Designing a nanobody against a Nocardiopsis HicB family antitoxin

The target was a HicB family antitoxin from a type II toxin-antitoxin system of Nocardiopsis. The site spanned strand and helix surfaces, with a small hydrophobic patch among many acidic side chains.

Target sequence: MPPSETLRLTARIWPEEDGFVIQCVENGVTTEGDTYEEALKNIQEAVELYYEDEDVDFDLIHPEAAVVPFAIRLSA

Starting nanobody: QVQLVESGGGLVQAGDSLRLACAASGITSRLFVMGWFRQAPGKEREYIARISYSGSSTYYADSVKGRYTISRDNAKNTAYLQMNSLKPEDTANYYCAANTPPNSRFRRESIAYWGQGTQVTVSS

Predicted complex (target, then binder):
Amino acid sequence: MPPSETLRLTARIWPEEDGFVIQCVENGVTTEGDTYEEALKNIQEAVELYYEDEDVDFDLIHPEAAVVPFAIRLSA
Amino acid sequence: QVQLVESGGGLVQAGDSLRLACAASGITSRLFVMGWFRQAPGKEREYIARISYSGSSTYYADSVKGRYTISRDNAKNTAYLQMNSLKPEDTANYYCAANTPPNSRFRRESIAYWGQGTQVTVSS
């Protein structure tokens, strides 16, 4: 049996009224779930489906990248 | 582009069952999410059910939970809505809806593909 290919991707997830919205950072694929766990399952399935029809752009995939929050001031 | 065609609507008696189908045609990439809205006269369009591509994730509005079952057949690009124990308040125009990646959310404002609707009328 050949080994499976695994692509490491990053999602950001935030609450909305009825559950959670989740987006893959590397390709912009966006979906949702009623719970945190469901959203995680759904983004995996949605991205896998996306790549059945789209080539992976490896220039956008940086598995060693840090995720670093920072702050700015907004003009009024 | 994708066309969605609903079928299976009609006039039935309270307590009856109906099965709606929504067939997708055209450039039918992987439709990640398919589902149903309904609109009764004088009311806003109500989100009632959705199903993910594999069927592993489903949603039902409280108004239909336990009575409606959504399913899909990906070989036919078709979603089904089995409606049991129908009530007069289920009377509405039923709309199929779908999205494909990258936008795979199922919200009225972001739906890319809508069907024309099929009427379901439930008499008492």

Every structure and outcome here was computed rather than measured, with each effect judged by comparing predicted interfaces. Residues are numbered sequentially along each chain, not by an antibody scheme.

At the start, the nanobody's CDR1 and CDR2 loops lay mostly against the helical stretch from target E38 to D53. CDR3 touched target V29 and Y50, made backbone hydrogen bonds with the strand at target T30, and presented arginines to target E16 and E32. This nanobody was the first working design, and each round was compared with the working design of the time.

Round 1 made S52T and S56H in CDR2, and the pair came out ahead in the prediction. Serine 56 had only grazed target E45, whereas the larger histidine rested against target K41. Threonine 52, like the serine before it, made slight contact with target N42 and E45. Binder R50 lost its salt bridge to target D34. The added surface at 56 may have helped, though this round could not separate the changes. Both were kept.

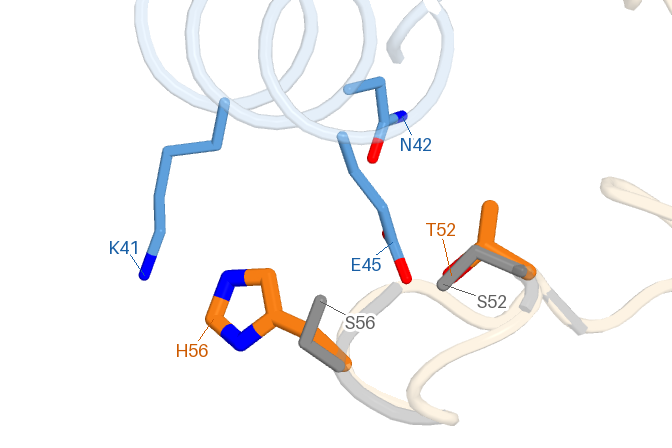
S56H and S52T beside target K41, N42 and E45, with old side chains in gray, new ones in orange and target residues in blue. Here and below, any dashes link polar atoms that lie close in one sampled model; the text goes by what most predictions agree on, which may be fewer bonds.

In round 2, L31Y in CDR1 and T58Y in CDR2 were predicted to impair binding. Both original residues sat at the margin, the leucine brushing target L49 and the threonine target D34 and E38. The variant could not be placed reliably on the target, so crowding by the bulky rings was only a possibility. Neither change was kept.

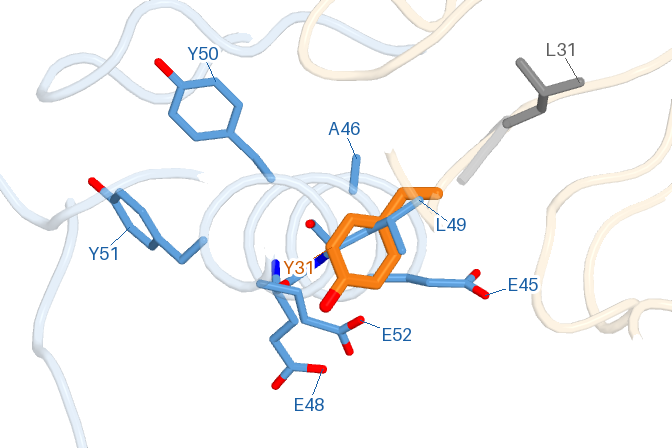
L31Y, laid onto the earlier design's pose, near target E45, A46, L49 and E52.

Round 3 combined S104N and R105H in CDR3, giving what was expected to be a much weaker binder. Serine 104 had hydrogen bonded through its backbone to target T30 and T31. Arginine 105 had lain across target V21, T30 and T31 and formed salt bridges with target E16 and E32. No dependable pose emerged, but histidine is shorter and mostly uncharged, so it probably could not do the arginine's job. The pair was dropped.

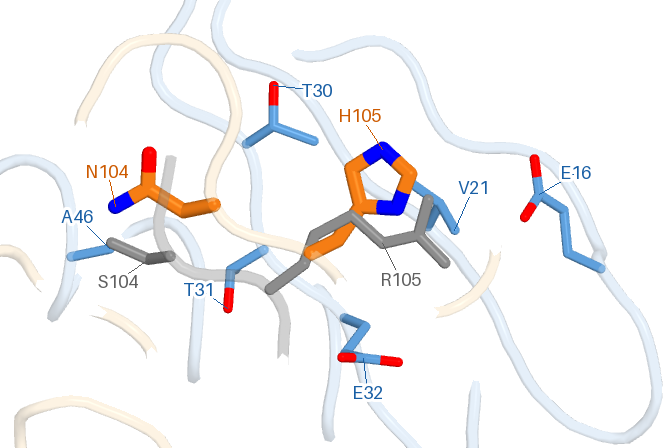
R105H and S104N with target E16, V21, T30, T31 and E32.

H56D in CDR2 and S104Y in CDR3, tried in round 4, left predicted binding about the same. The aspartate gave up the histidine's contact with target K41 and found no lasting partner. The tyrosine kept the backbone bond to target T30 and laid its ring against target V29, T31 and A46. CDR1 gained polar contacts with target D53 and E54, while binder P101, P102 and R105 each lost some packing. Gains and losses may have cancelled, and the working design stayed as it was.

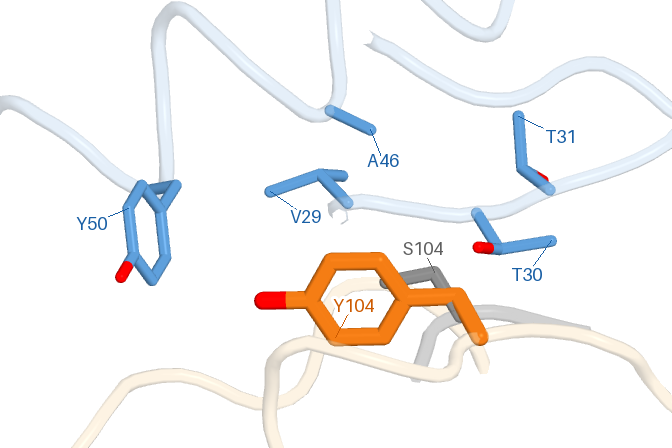
S104Y among target V29, T30, T31, A46 and Y50.

Round 5 brought Y59K in CDR2 and P102I in CDR3, which together were predicted to improve binding. Tyrosine 59 had hardly reached target D34, but the lysine lay against it and formed a salt bridge. Isoleucine 102 preserved the proline's packing with target V29 and Y50 and its backbone bond to target T30. Among other shifts, binder R50 gained a salt bridge to target E38, and binder R105 lost the one to target E32. The new charge pairing was a plausible cause, though the isoleucine may also have suited the hydrophobic patch. Both changes were carried forward.

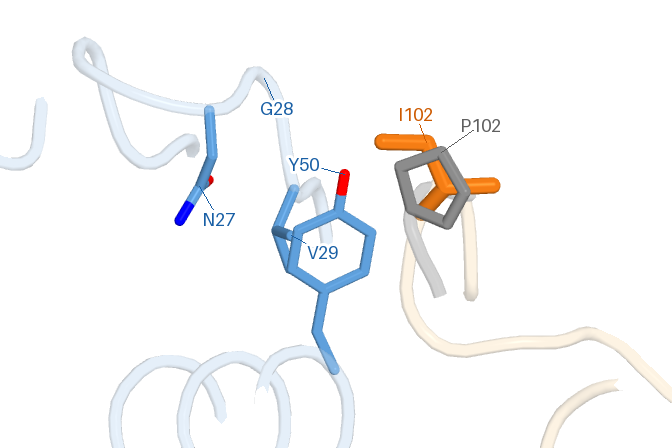
P102I next to target N27, G28, V29 and Y50.

With F32E alone in CDR1, the round 6 design was expected to be a stronger binder. The phenylalanine had covered target N42, E45, A46 and L49. The glutamate touched only target E45 and A46, and its negative charge sat close to that of E45, so the local contacts did not explain the gain. Farther away, binder R105 gained packing with target E32 and binder R107 a salt bridge to target E17, although binder R30 and S104 lost some contact. Removing the ring perhaps let the nanobody settle differently. F32E joined the working design.

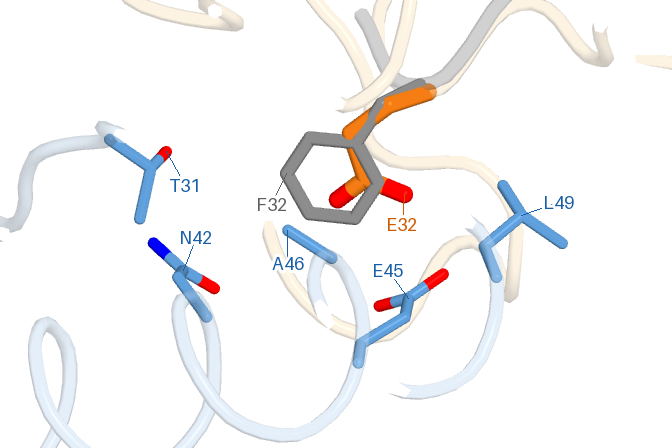
F32E with target T31, N42, E45, A46 and L49.

Round 7 paired Y53H in CDR2 with I102L in CDR3 and came out level in the prediction. Histidine, like tyrosine, leaned on target L49 and bonded through its backbone to target E45. Leucine reproduced the isoleucine's contacts with target V29, T30 and Y50. Exchanging one ring for another and one aliphatic side chain for its isomer appeared to be tolerated, but neither change was adopted.

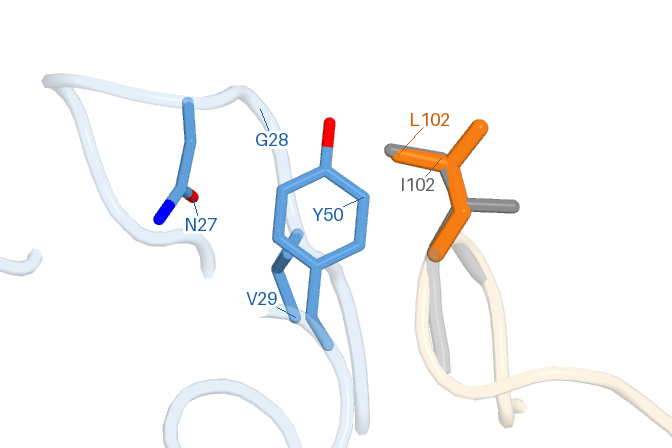
I102L beside target N27, G28, V29 and Y50.

In round 8, S54N in CDR2 accompanied I102L, and the design came out behind in the prediction. The leucine again matched the isoleucine's contacts. The asparagine kept the serine's hydrogen bonds to target E45 and added packing there, but nearby binder H56 lost its hydrogen bonds to target N42 and E45 and its packing against the latter. Given round 7, the likelier cause was the larger asparagine displacing its neighbour. Both changes were discarded.

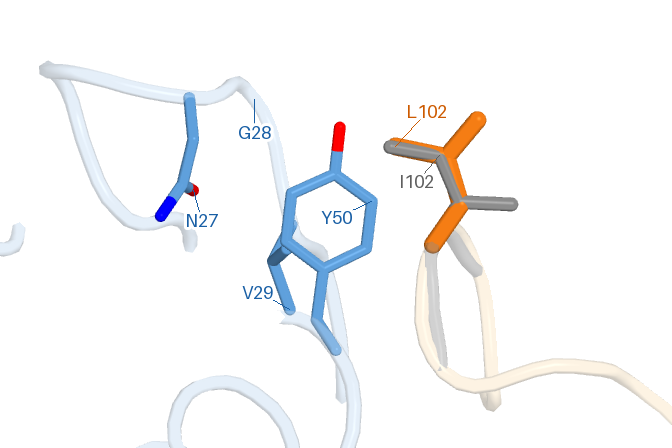
I102L with target V29 and Y50, alongside target N27 and G28.

Round 9 changed adjacent CDR1 residues, R30K and L31F, and was predicted to improve binding. Lysine did what arginine had done, lying along target L49 and pairing with target E52. Leucine 31 had by then no consistent contact, and the phenylalanine only skimmed target L49. Binder R107 lost its salt bridge to target E17. These small differences offered no clear reason for the gain. Both changes entered the working design.

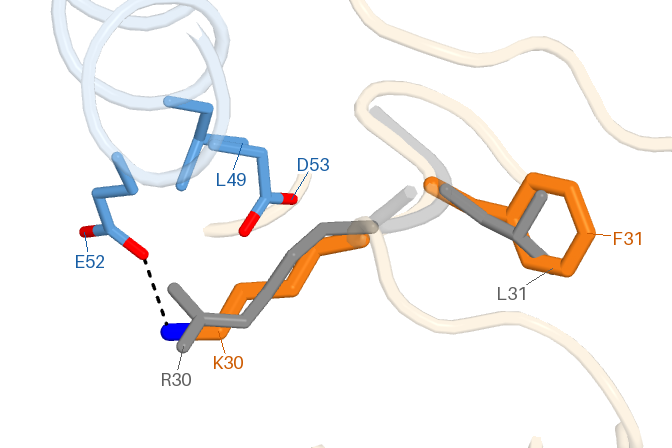
R30K and L31F near target L49, E52 and D53.

S29G in CDR1 and S110N in CDR3 made no appreciable difference to predicted binding in round 10. Serine 29 had rested against target D53, which glycine, having no side chain, scarcely reached. Position 110 had no settled contact in either form. Binder S57 gained packing with target E38, and binder R105 lost a salt bridge to target E32 that had re-formed in the working design. Both changed positions seemed peripheral, and the serines stayed.

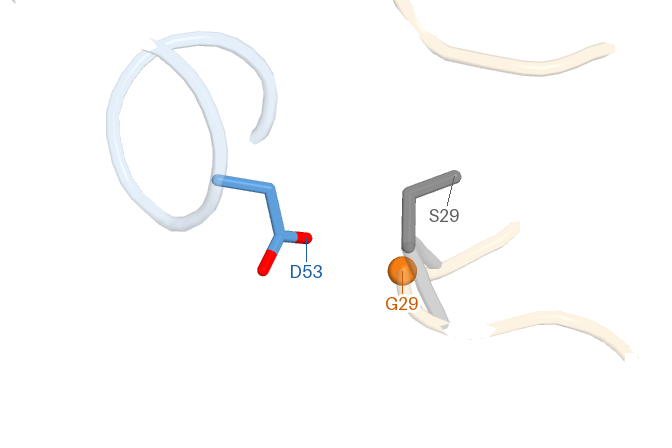
S29G beside target D53.

Round 11 tried K30R in CDR1 with F106P in CDR3 and came out far behind in the prediction. The arginine retained the contacts with target L49 and E52 and added a salt bridge to target D53. Proline 106 touched target E32 but lacked the backbone hydrogen bond the phenylalanine had made to it, and binder R50 lost its salt bridge to target E38. Proline has no amide hydrogen and restricts the backbone, which made it the likelier cause, although K30R also undid part of round 9. Neither was kept.

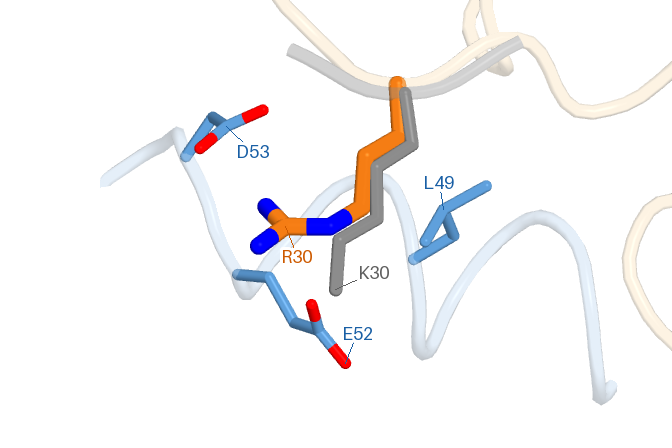
K30R with target L49, E52 and D53.

The round 12 variant, with F31P in CDR1 and S104Y in CDR3, was expected to be a far weaker binder. Phenylalanine 31 had made only glancing contact with target L49, while serine 104 had hydrogen bonded to target T30 and T31. The variant's placement was too uncertain to read new contacts from. Since S104Y had been tolerated in round 4, albeit in a different background, the proline may have distorted CDR1. The working design was unchanged.

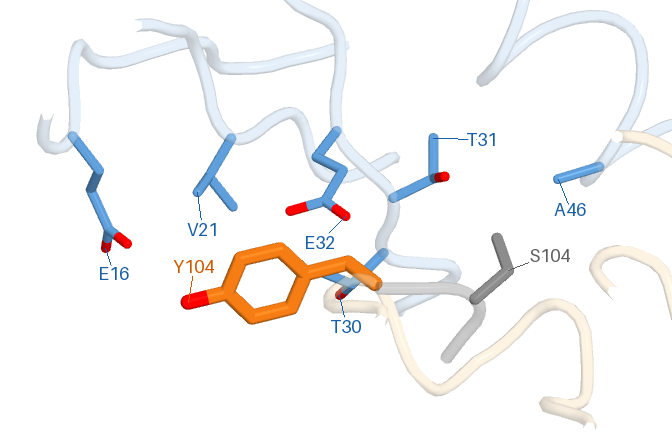
S104Y, laid onto the earlier design's pose, near target T30, T31, E32 and A46.

In round 13, the single CDR3 change N103G was predicted to impair binding. Asparagine and glycine both made only marginal contact with target T30, and binder S104 even gained a backbone hydrogen bond to target T31, so the contacts did not account for the loss. Glycine may have loosened a stretch of loop whose neighbouring residues paired with the target strand. The asparagine was retained.

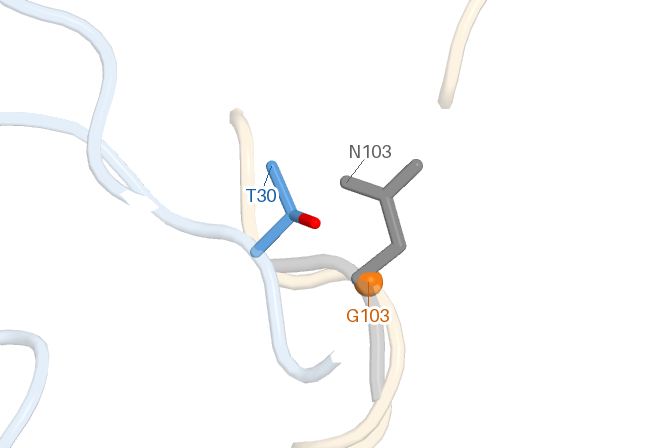
N103G next to target T30.

Round 14 made S29I in CDR1 and R105A in CDR3, and the pair was predicted to impair binding severely. Serine 29 had touched target D53, while arginine 105 had bridged to target E16 and E32 and covered the strand surface around target V21 and T30. There was no trustworthy model of the new complex, but alanine could supply neither the charge nor the reach. As in round 3, suspicion fell on losing the arginine, and the variant was set aside.

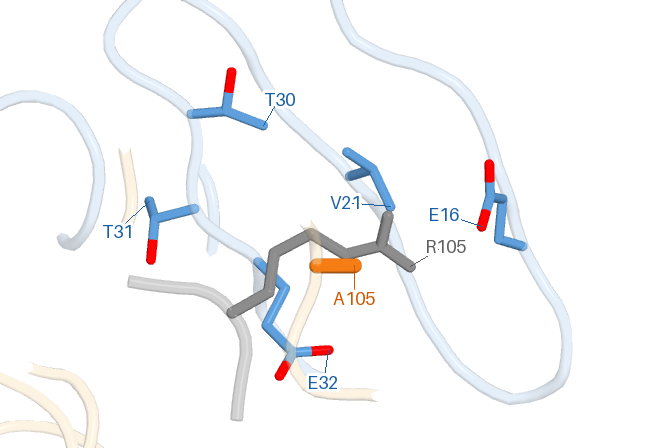
R105A with target E16, V21, T30, T31 and E32.

S29R and E32Y, both in the binder's CDR1, came out behind in the prediction in round 15. The arginine lost the serine's contact with target D53 and found no replacement. The tyrosine hydrogen bonded to target N42 and E45 and spread over target A46 and L49, a richer set of contacts than the glutamate's. However, binder R105 lost both its packing and its salt bridge with target E32. Together with round 6, this suggested that a ring at binder position 32 came at the expense of CDR3, though S29R could have contributed. Neither change was carried forward.

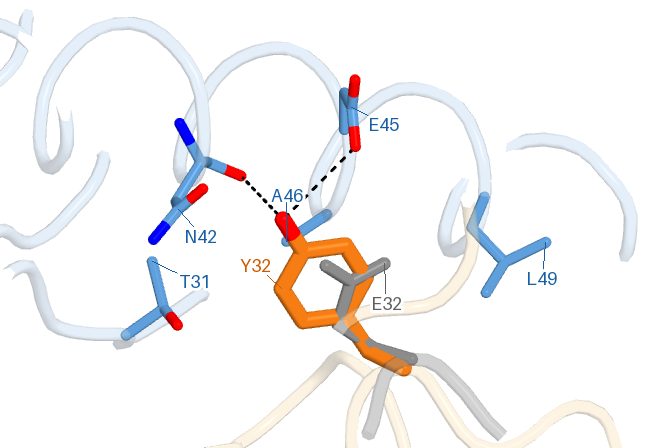
Binder E32Y among target T31, N42, E45, A46 and L49.

Round 16 tested the CDR2 reversion T52S alone, and the result was expected to be a weaker binder. Threonine had lightly touched target N42 and E45, and serine only the latter. The salt bridges from binder R50 to target E38 and from binder R105 to target E32 both disappeared. The threonine's methyl group may have steadied the loop and, through it, the nanobody's seating. T52 stayed, its predicted benefit now seen separately from that of S56H.

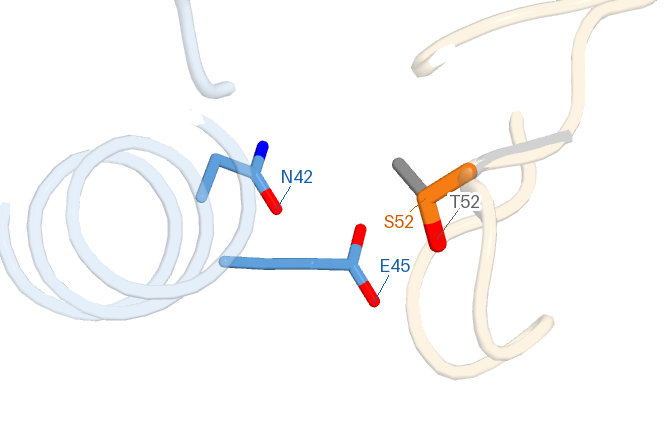
T52S beside target N42 and E45.

In round 17, S29G by itself in CDR1 left the prediction essentially unchanged. Contact with target D53 faded as it had in round 10, and binder R107 regained its salt bridge to target E17. The serine side chain seemed to contribute little, but removing it brought no advantage, so it remained.

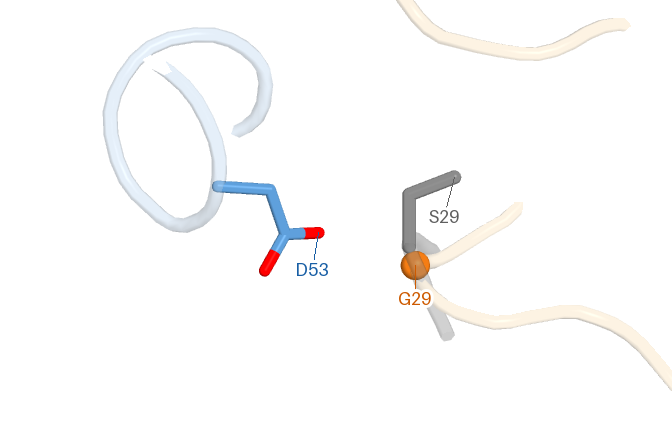
S29G and target D53.

Round 18 combined E32F in the binder's CDR1 with R105Y in CDR3 and came out far behind in the prediction. The phenylalanine recovered its original packing against target N42, E45, A46 and L49. Tyrosine 105 still covered target V21 and T30, but it lost the packing with target T31 and E32 and, being neutral, the salt bridges to target E16 and E32. Phenylalanine had already been the less favored residue in round 6, so both changes probably contributed. Neither was kept.

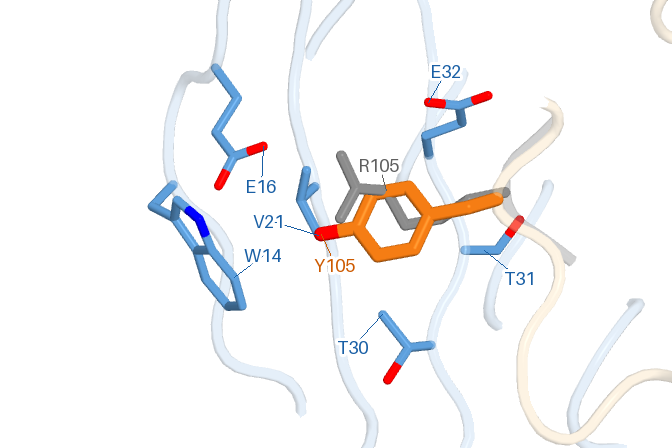
R105Y with target W14, E16, V21, T30, T31 and E32.

The best design overall was the working design reached in round 9, which carried R30K, L31F, F32E, S52T, S56H, Y59K and P102I. It was expected to be a much stronger binder than the starting nanobody, although confidence in its modelled interface was only moderate.

Final sequence: QVQLVESGGGLVQAGDSLRLACAASGITSKFEVMGWFRQAPGKEREYIARITYSGHSTKYADSVKGRYTISRDNAKNTAYLQMNSLKPEDTANYYCAANTPINSRFRRESIAYWGQGTQVTVSS

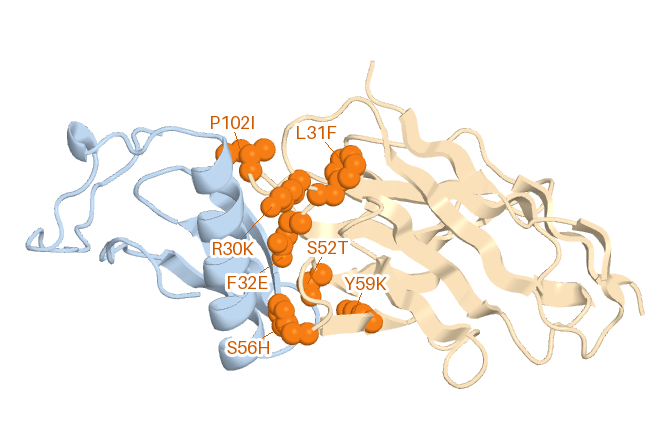
The whole final complex, with the target in pale blue, the binder in pale orange and the side chains that differ from the start as orange spheres.

Against this target, the predictions favored a CDR3 that paired with the strand at target T30 to E32 through the backbone of binder residues 102, 104 and 106. They favored an aliphatic side chain at 102 against target V29 and Y50, and arginine at 105, long enough to cross the strand surface and reach target E16 and E32. Every variant lacking that arginine fell far behind, though each carried a second change. Elsewhere, the favored design met target E52, E38 and D34 with positive charges at binder positions 30, 50 and 59. It also set a ring at 53 against target L49, and a small serine at 54 and a histidine at 56 around target E45.

The predictions also preferred glutamate to an aromatic ring at binder position 32, despite the acidic surroundings, and threonine at 52 and asparagine at 103 to the smaller residues tried, despite their slight contact. With less certainty, because the changes came in pairs, they argued against proline at binder 31 or 106, asparagine at 54, and tyrosines at 31 and 58 together.